Client: The target is a cupin type-2 domain-containing protein from Bacteroidota.

Its sequence is: MTKFEKGKVFKATEVIDYTDGGVVSKEFIHSNAGSVTVFSFDAGQGLSEHTAPYDALLQVIDGVMELTVEDKVFDIKSGESFVIPSGARHSVKANERFKMVITMIRG

The starting minibinder is: NLEGKEIKRKIKFTLILNFKDGSSQTFIRLDEGDDNGTNEMTPSELKDLKRWIAEKLSMFSGETLAQIKSQTIKVRYYLEVN

Backbone model:
């Protein structure tokens, strides 16, 4: 259960800072119905190839994300979004540092 | 002694995966901690930590998981002034 403060105006880019050599996350919402999570990736970081059992909406809010889905490579810029289909193999690479918000709906 | 400033109890989870080839990957999760006035992990925070670790490990293929040499899990509580 997440304790992110509700009922307050915030900027997602300001909620989370970059950490040298790290991938940092903070949950805005987490329930049985899904989650909304902000991430920051230091340059050179990434997420190895994996799948998820639900569709994932990725929204880049700072920097540029390199996303590979089923062997196709996409650059996703700040203000741009991508929906990863349930079950699709994907990986993430931070050639430069970036921030994103992931929304996942379960069920 | 921080008069007029909001003080929040924060929790930082750190998961470090060390791979057999000598590389590592660090995941950090920052949350508001439960407001209980102590540095001890609550049952709710422990459940959330276990869920988070399981989620990170589930992101990797079985081939990648087999390359993990060791895991380090750190939990830190601290006060943050806003």
């Amino acid at each position: 259960m997440t304790k992110f403060e509700k009922g307050k105006v915030f900027k997602a880019t300001e909620v989370i800072d970059y950490t040298d050599g790290g991938v940092v996350s903070k949950e805005f919402i987490h329930s049985n119905a899904g989650s909304v999570t902000v991430f920051s990736f230091d340059a050179g970081q990434g997420l190895s190839e994996h799948t998820a059992p639900y569709d994932a909406l990725l929204q880049v809010i700072d920097g540029v994300m390199e996303l590979t889905v089923e062997d196709k490579v996409f650059d996703i810029k700040s203000g741009e979004s991508f929906v990863i289909p349930s079950g699709a193999r994907h990986s993430v690479k931070a050639n430069e540092r970036f921030k994103m918000v992931i929304t996942m709906i379960r069920g | 002694n921080l008069e007029g400033k909001e003080i929040k109890r924060k929790i930082k989870f750190t998961l470090i995966l060390n791979f057999k080839d000598g590389s590592s990957q660090t995941f950090i999760r920052l949350d508001e901690g439960d407001d209980n006035g102590t540095n001890e992990m609550t049952p709710s925070e422990l459940k959330d930590l276990k869920r988070w670790i399981a989620e990170k490990l589930s992101m990797f293929s079985g081939e990648t998981l087999a390359q993990i040499k060791s895991q380090t899990i750190k939990v830190r509580y601290y006060l943050e002034v806003n």

Consultant: All structures and changes in binding described here are predictions, not measurements.

Client: What does the binder mutation Asp31Tyr do in the first trial?

Consultant: Predicted affinity decreases. Asp31, on the binder's second strand, only grazes the target's Thr2. The tyrosine variant cannot be placed reliably on the target, so its contacts are unknown, and that light original contact does little to explain the loss. The starting design remains the template, the best so far, on which the next mutation is made.

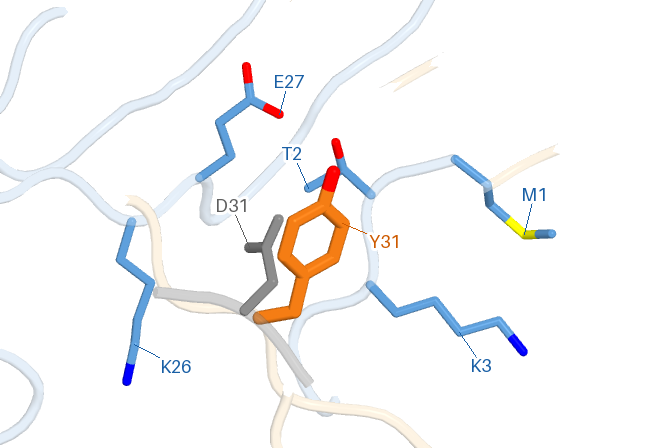
Asp31Tyr is shown with the old side chain in gray, the new one in orange, and target residues Met1, Thr2, Lys3, Lys26 and Glu27 in blue. Each close-up shows one of several predicted models, with close polar atoms joined by dashes; the text follows the consensus of the predictions, so the two can differ.

Client: What about Ile28Arg, on the same strand?

Consultant: The modelled interaction gets weaker. Ile28 rests against the target's Thr19 and Val24, while its backbone hydrogen-bonds to those of target Val23 and Ser25, as neighboring strands do in a sheet. The arginine variant has no dependable bound structure, but a long, charged side chain plausibly suits this largely nonpolar spot less well.

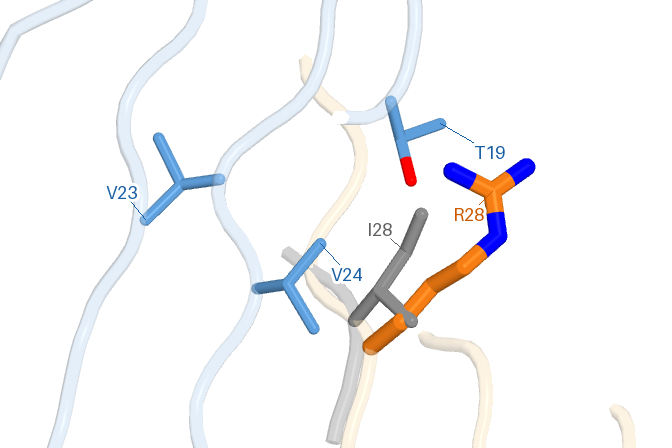
Ile28Arg is shown with target residues Thr19, Val23 and Val24.

Client: And Ile28Tyr?

Consultant: This too is expected to be a weaker binder, again with an uncertain placement. Tyrosine is uncharged, so charge alone cannot account for both results. Isoleucine's compact, branched shape may be what fits against the target's Thr19 and Val24.

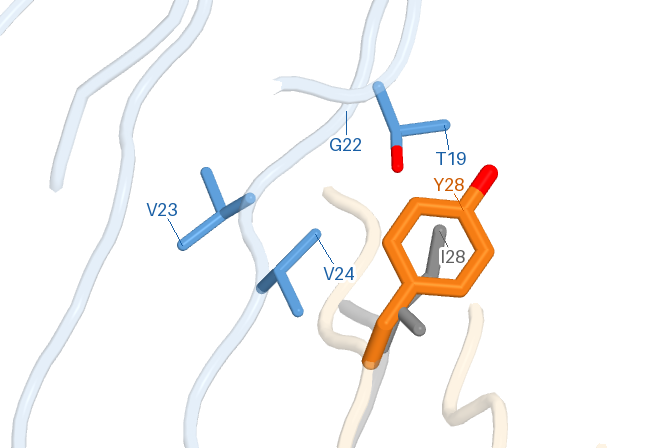
Ile28Tyr appears beside the target's Thr19, Gly22, Val23 and Val24.

Client: How does Phe60Gln fare, in the loop after the binder's first helix?

Consultant: Predicted affinity increases. Phe60 lays its ring against the target's Ser48, whereas glutamine forms a hydrogen bond with that residue. An amide is probably a better partner than a large hydrophobic ring for a small, polar loop residue. Gln60 goes into the template.

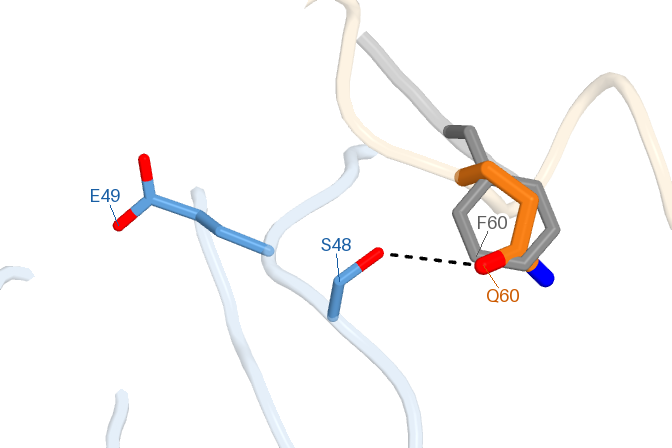
Phe60Gln is drawn with the target's Ser48 and Glu49.

Client: What happens with Thr26Phe, on the second strand?

Consultant: It is computed to be strongly unfavorable. Thr26 pairs its backbone with that of the target's Val23, and with phenylalanine no trustworthy complex emerges. Phenylalanine could in principle make the same backbone bond, so my inference is that its bulk interferes with the close approach of the strands.

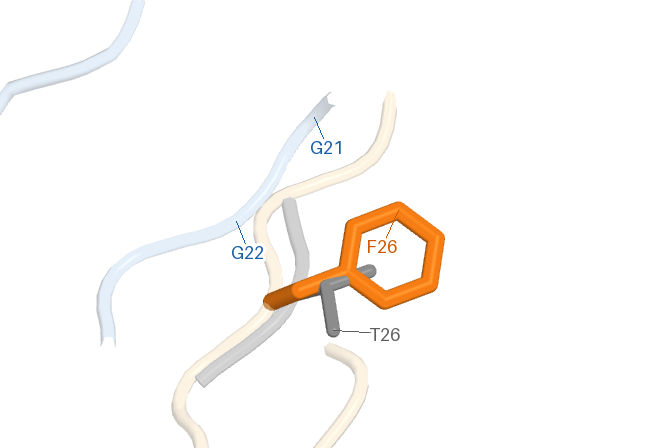
Thr26Phe is shown near target residues Gly21 and Gly22.

Client: And Ser61Asn, in the binder loop that holds Gln60?

Consultant: Predicted affinity is essentially unchanged. The backbone of Ser61 hydrogen-bonds to the target's Ser48 and to the backbone of its Glu49, while asparagine only brushes those residues. The contacts do not explain why losing these bonds costs so little. The template keeps serine.

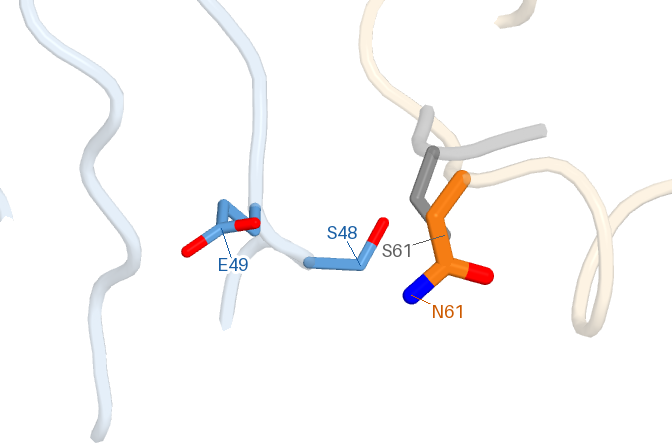
Ser61Asn appears with the target's Ser48 and Glu49.

Client: What does the Ile28Lys trial give?

Consultant: The modelled interaction gets much weaker. Where isoleucine nestles against the target's Thr19 and Val24, lysine brings a flexible chain with a charge that is costly to shield from water. The variant's binding position is unresolved, so that explanation is tentative, but arginine, tyrosine and lysine all suggest a preference for a compact hydrophobic side chain.

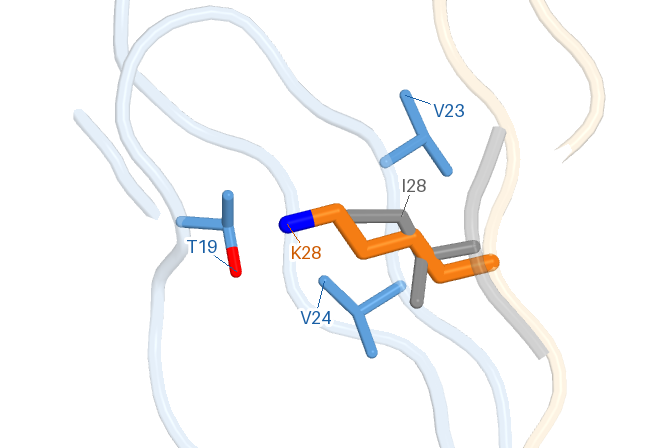
Ile28Lys is overlaid on the earlier design's pose, with target residues Thr19, Val23 and Val24.

Client: Further along that strand, what about Leu30Phe?

Consultant: The variant is expected to be a weaker binder. Leu30 lies against the target's Val24 and Lys26 and pairs its backbone with target Ser25. Phenylalanine keeps the backbone bond and the Val24 contact but loses Lys26. The rigid ring may fit this surface less well.

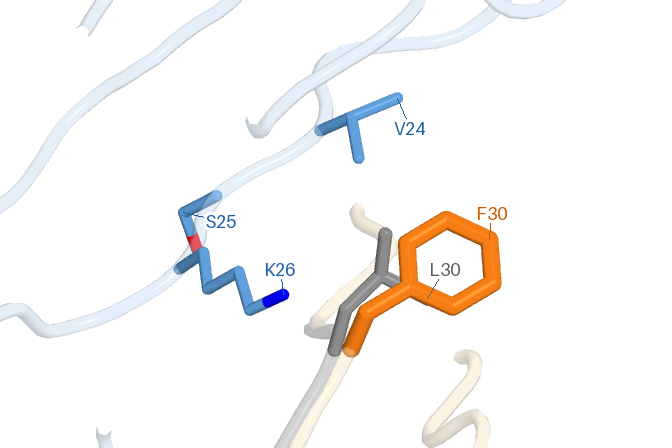
Leu30Phe is drawn with the target's Val24, Ser25 and Lys26.

Client: And Leu30His?

Consultant: The modelled interaction stays about as strong. Histidine retains the backbone bond to the target's Ser25 but gives up the packing against Val24 and Lys26, and the binder's Glu55 now lies near the similarly charged target Glu27. Those changes sound costly, so the contacts do not account for the neutral result. Leucine stays.

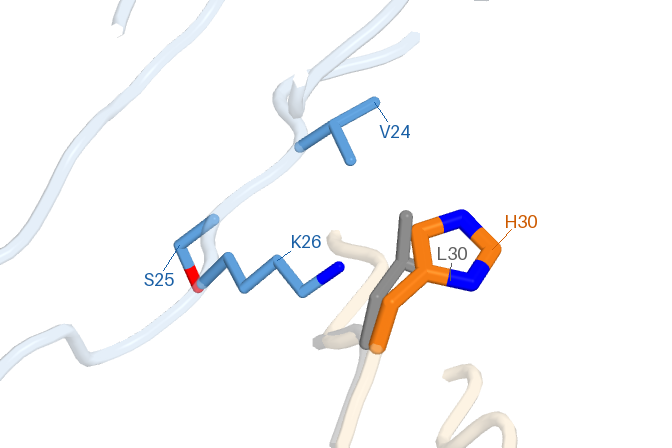
Leu30His is shown beside target residues Val24, Ser25 and Lys26.

Client: How does Leu30Tyr compare with the template?

Consultant: Predicted affinity decreases. Like leucine, tyrosine touches the target's Val24 and Lys26 and bonds to the Ser25 backbone, so no missing contact explains the drop. Reaching the same neighbors does not guarantee an equally good fit.

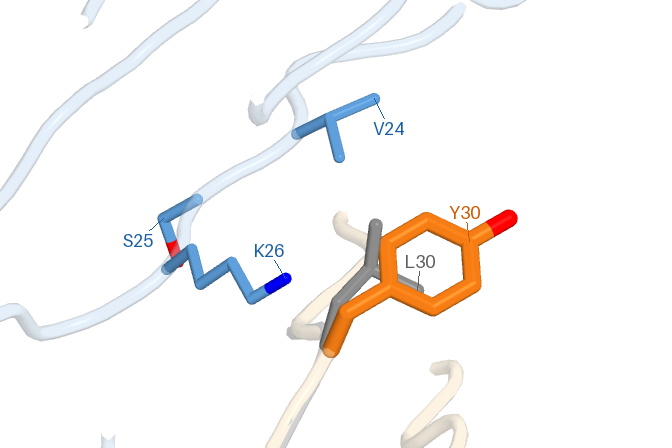
Leu30Tyr appears with the target's Val24, Ser25 and Lys26.

Client: What does Gly33Ala do, in the loop after the second strand?

Consultant: It is computed to be favorable. Gly33 has no consistent contact with the target, and alanine makes only a glancing one with target Lys3. The binder's Glu55 also comes near the target's Glu27, which is unlikely to help. Since alanine restricts the backbone more than glycine does, the gain may come from a steadier loop. The template now carries Ala33 and Gln60.

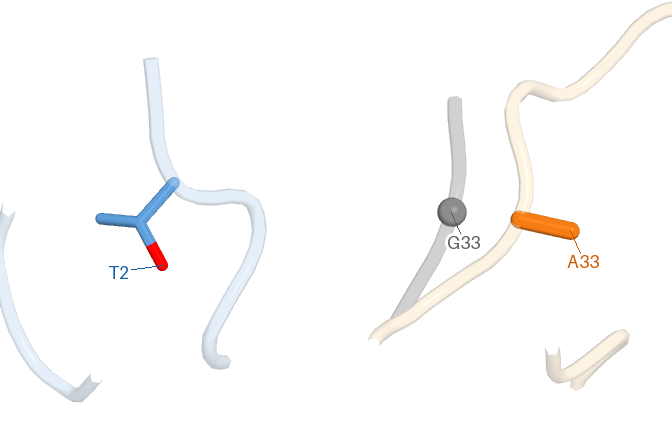
Gly33Ala is shown with the target's Thr2.

Client: On that template, what about Leu30Met?

Consultant: Predicted affinity decreases sharply. Here leucine packs against the target's Val24, and methionine loses that contact while keeping the backbone bond to Ser25. The binder's Glu6 also moves away from the target's Glu5, which should if anything ease repulsion. Histidine loses its packing without a similar penalty, so these contacts leave the size of the drop unexplained.

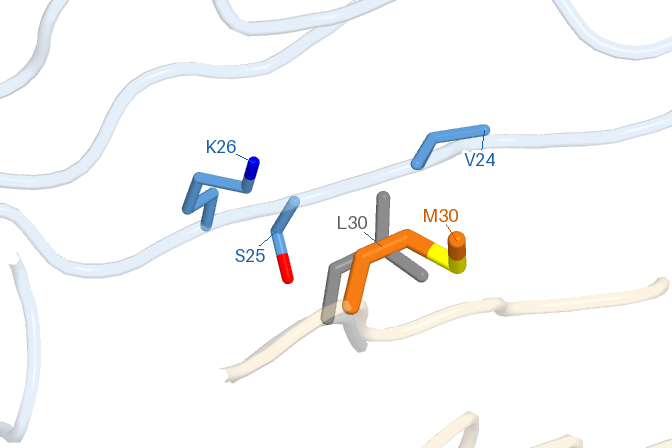
Leu30Met is drawn beside target residues Val24, Ser25 and Lys26.

Client: And Met59Phe, in the first helix?

Consultant: The modelled interaction gets weaker. Both side chains sit against the target's Leu47 and His50, and both residues hydrogen-bond to His50 through the backbone. Phenylalanine adds a backbone bond to target Ser48, but the binder's Thr64 loses its own bond to that serine, and binder Glu55 moves away from target Glu27. The stiffer ring may shift an arrangement that flexible methionine accommodates better.

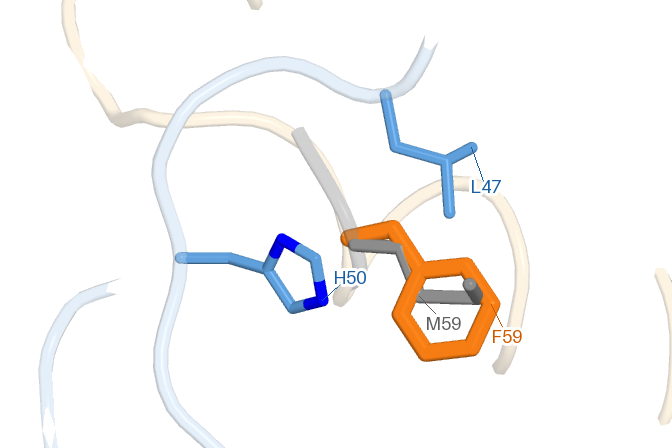
Met59Phe appears with the target's Leu47 and His50.

Client: What comes of Leu30Asp?

Consultant: This is expected to be a much weaker binder. Leucine's packing against the target's Val24 and its backbone bond to Ser25 both disappear, leaving only faint contact with Ser25 and Lys26. Binder Glu6 again moves away from target Glu5. Aspartate forms no salt bridge with the nearby lysine and is generally poor at forming strands, so it may loosen the pairing.

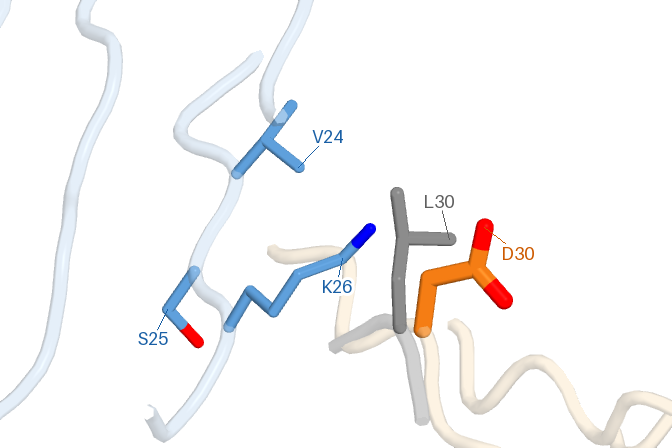
Leu30Asp is shown with the target's Val24, Ser25 and Lys26.

Client: How about Glu55Tyr, in the first helix?

Consultant: The mutation is computed to be unfavorable. It removes a negative charge near the target's Glu27, but tyrosine finds no lasting partner. Meanwhile, the binder's Arg51 loses its salt bridge to that glutamate, Arg29 stops packing against it, and binder Phe27 loses contact with target Leu47. Binder Leu30 gains contact with target Lys26, apparently too little to compensate. Relieving a repulsion seems here to cost more in disturbed neighbors than it saves.

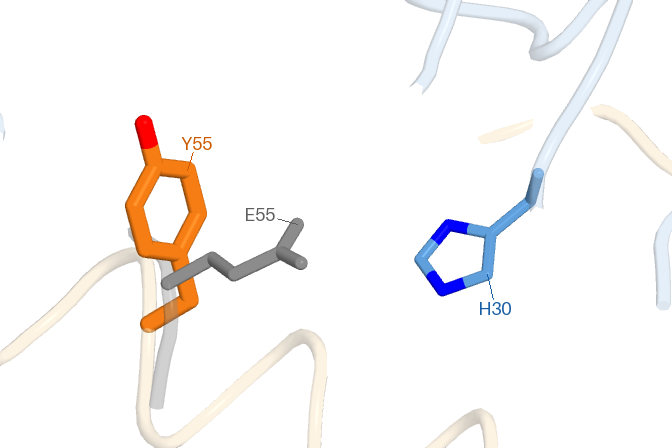
Glu55Tyr is drawn with the target's His30.

Client: What does Gln25Ile do, on the second strand?

Consultant: The modelled interaction gets far weaker. Gln25 hydrogen-bonds to the backbone of the target's Gly46, which isoleucine's nonpolar side chain cannot do. Losing that anchor is a likely cause, though the variant's complex is too uncertain to confirm it.

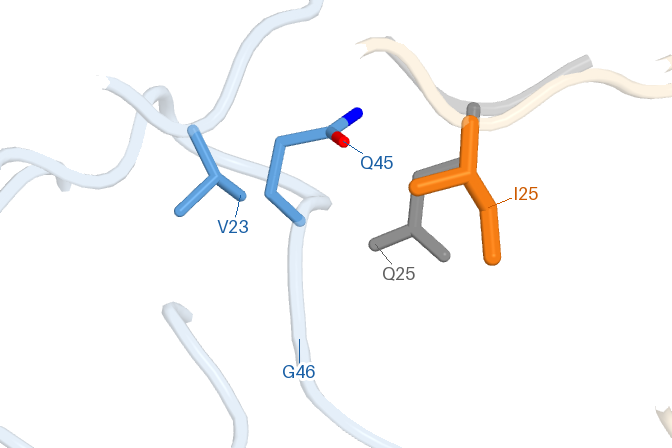
Gln25Ile is superimposed on the earlier design's pose, with target residues Val23, Gln45 and Gly46.

Client: And Arg29Lys, on the same strand?

Consultant: Predicted affinity decreases. Lysine preserves both the packing and the salt bridge with the target's Glu27, and binder Leu30 gains contact with target Lys26, so the contacts show no clear cause. Arginine's broad, flat charged group may engage the carboxylate with better geometry.

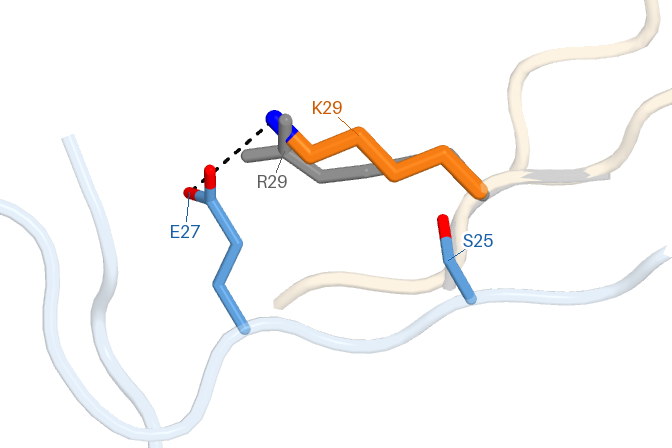
Arg29Lys appears beside the target's Ser25 and Glu27.

Client: What happens with Lys56Met, in the first helix?

Consultant: The modelled interaction gets much stronger. Lys56 hardly reaches the target's Phe39, whereas methionine settles against the ring. An uncharged, flexible side chain of similar length probably suits that aromatic surface because it can cover it without burying a charge. Elsewhere, binder Leu30 gains contact with target Lys26, and binder Ser61 adds a hydrogen bond to target Ser48 and packing against Glu49, all of which may contribute. Met56 joins the template.

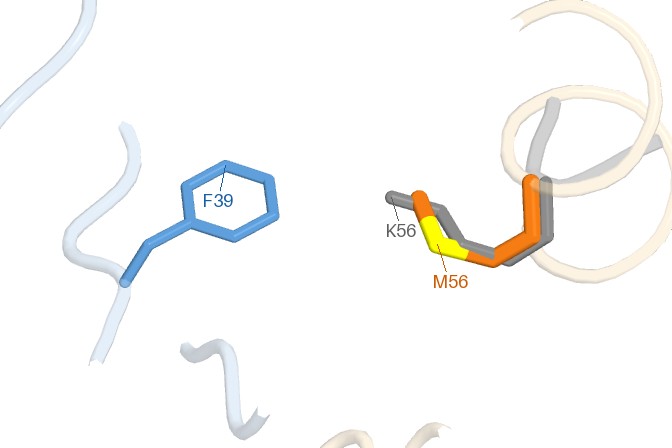
Lys56Met is shown with the target's Phe39.

Client: Which design is best overall?

Consultant: The one combining Gly33Ala, Lys56Met and Phe60Gln. It is expected to be a much stronger binder than the starting design, and its interface is predicted with confidence.

Its sequence is: NLEGKEIKRKIKFTLILNFKDGSSQTFIRLDEADDNGTNEMTPSELKDLKRWIAEMLSMQSGETLAQIKSQTIKVRYYLEVN

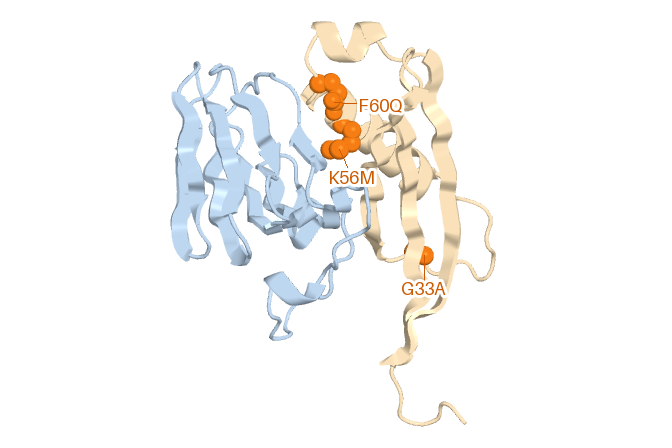
The whole final complex is shown with the target in pale blue, the binder in pale orange, and side chains that differ from the start as orange spheres.

Client: So what does this target want from a binder?

Consultant: The predictions favor a strand that pairs with the target's Val23 and Ser25 through the backbones of binder positions 26, 28 and 30. Along it, they favor glutamine at 25 to reach the target's Gly46 backbone, a small residue such as threonine at 26, isoleucine at 28 against target Thr19 and Val24, and leucine at 30, where histidine is tolerated.

Hydrophobic side chains flank that pairing: binder Phe27 meets target Val23 and Leu47, Met59 meets target Leu47 and His50, and Met56, which brings the largest predicted gain, meets target Phe39. Complementary charges surround them, with binder Arg29 and Arg51 at target Glu27. The binder's Lys8, Glu32 and Asp34 also form salt bridges with the target's Glu5, Lys26 and Lys3, respectively, though no trial tests them. In the binder's loops, the predictions prefer alanine to glycine at 33 and glutamine to phenylalanine at 60, although Gln60's hydrogen bond is not among the final design's main contacts.

The changes they disfavor in the binder are isoleucine at 25, a bulky ring at 26 or 59, long charged residues or tyrosine at 28, lysine at 29, and phenylalanine, tyrosine and especially methionine or aspartate at 30. They also disfavor tyrosine at 55, so a change that removes an apparent charge clash is best judged by what happens to the contacts around it.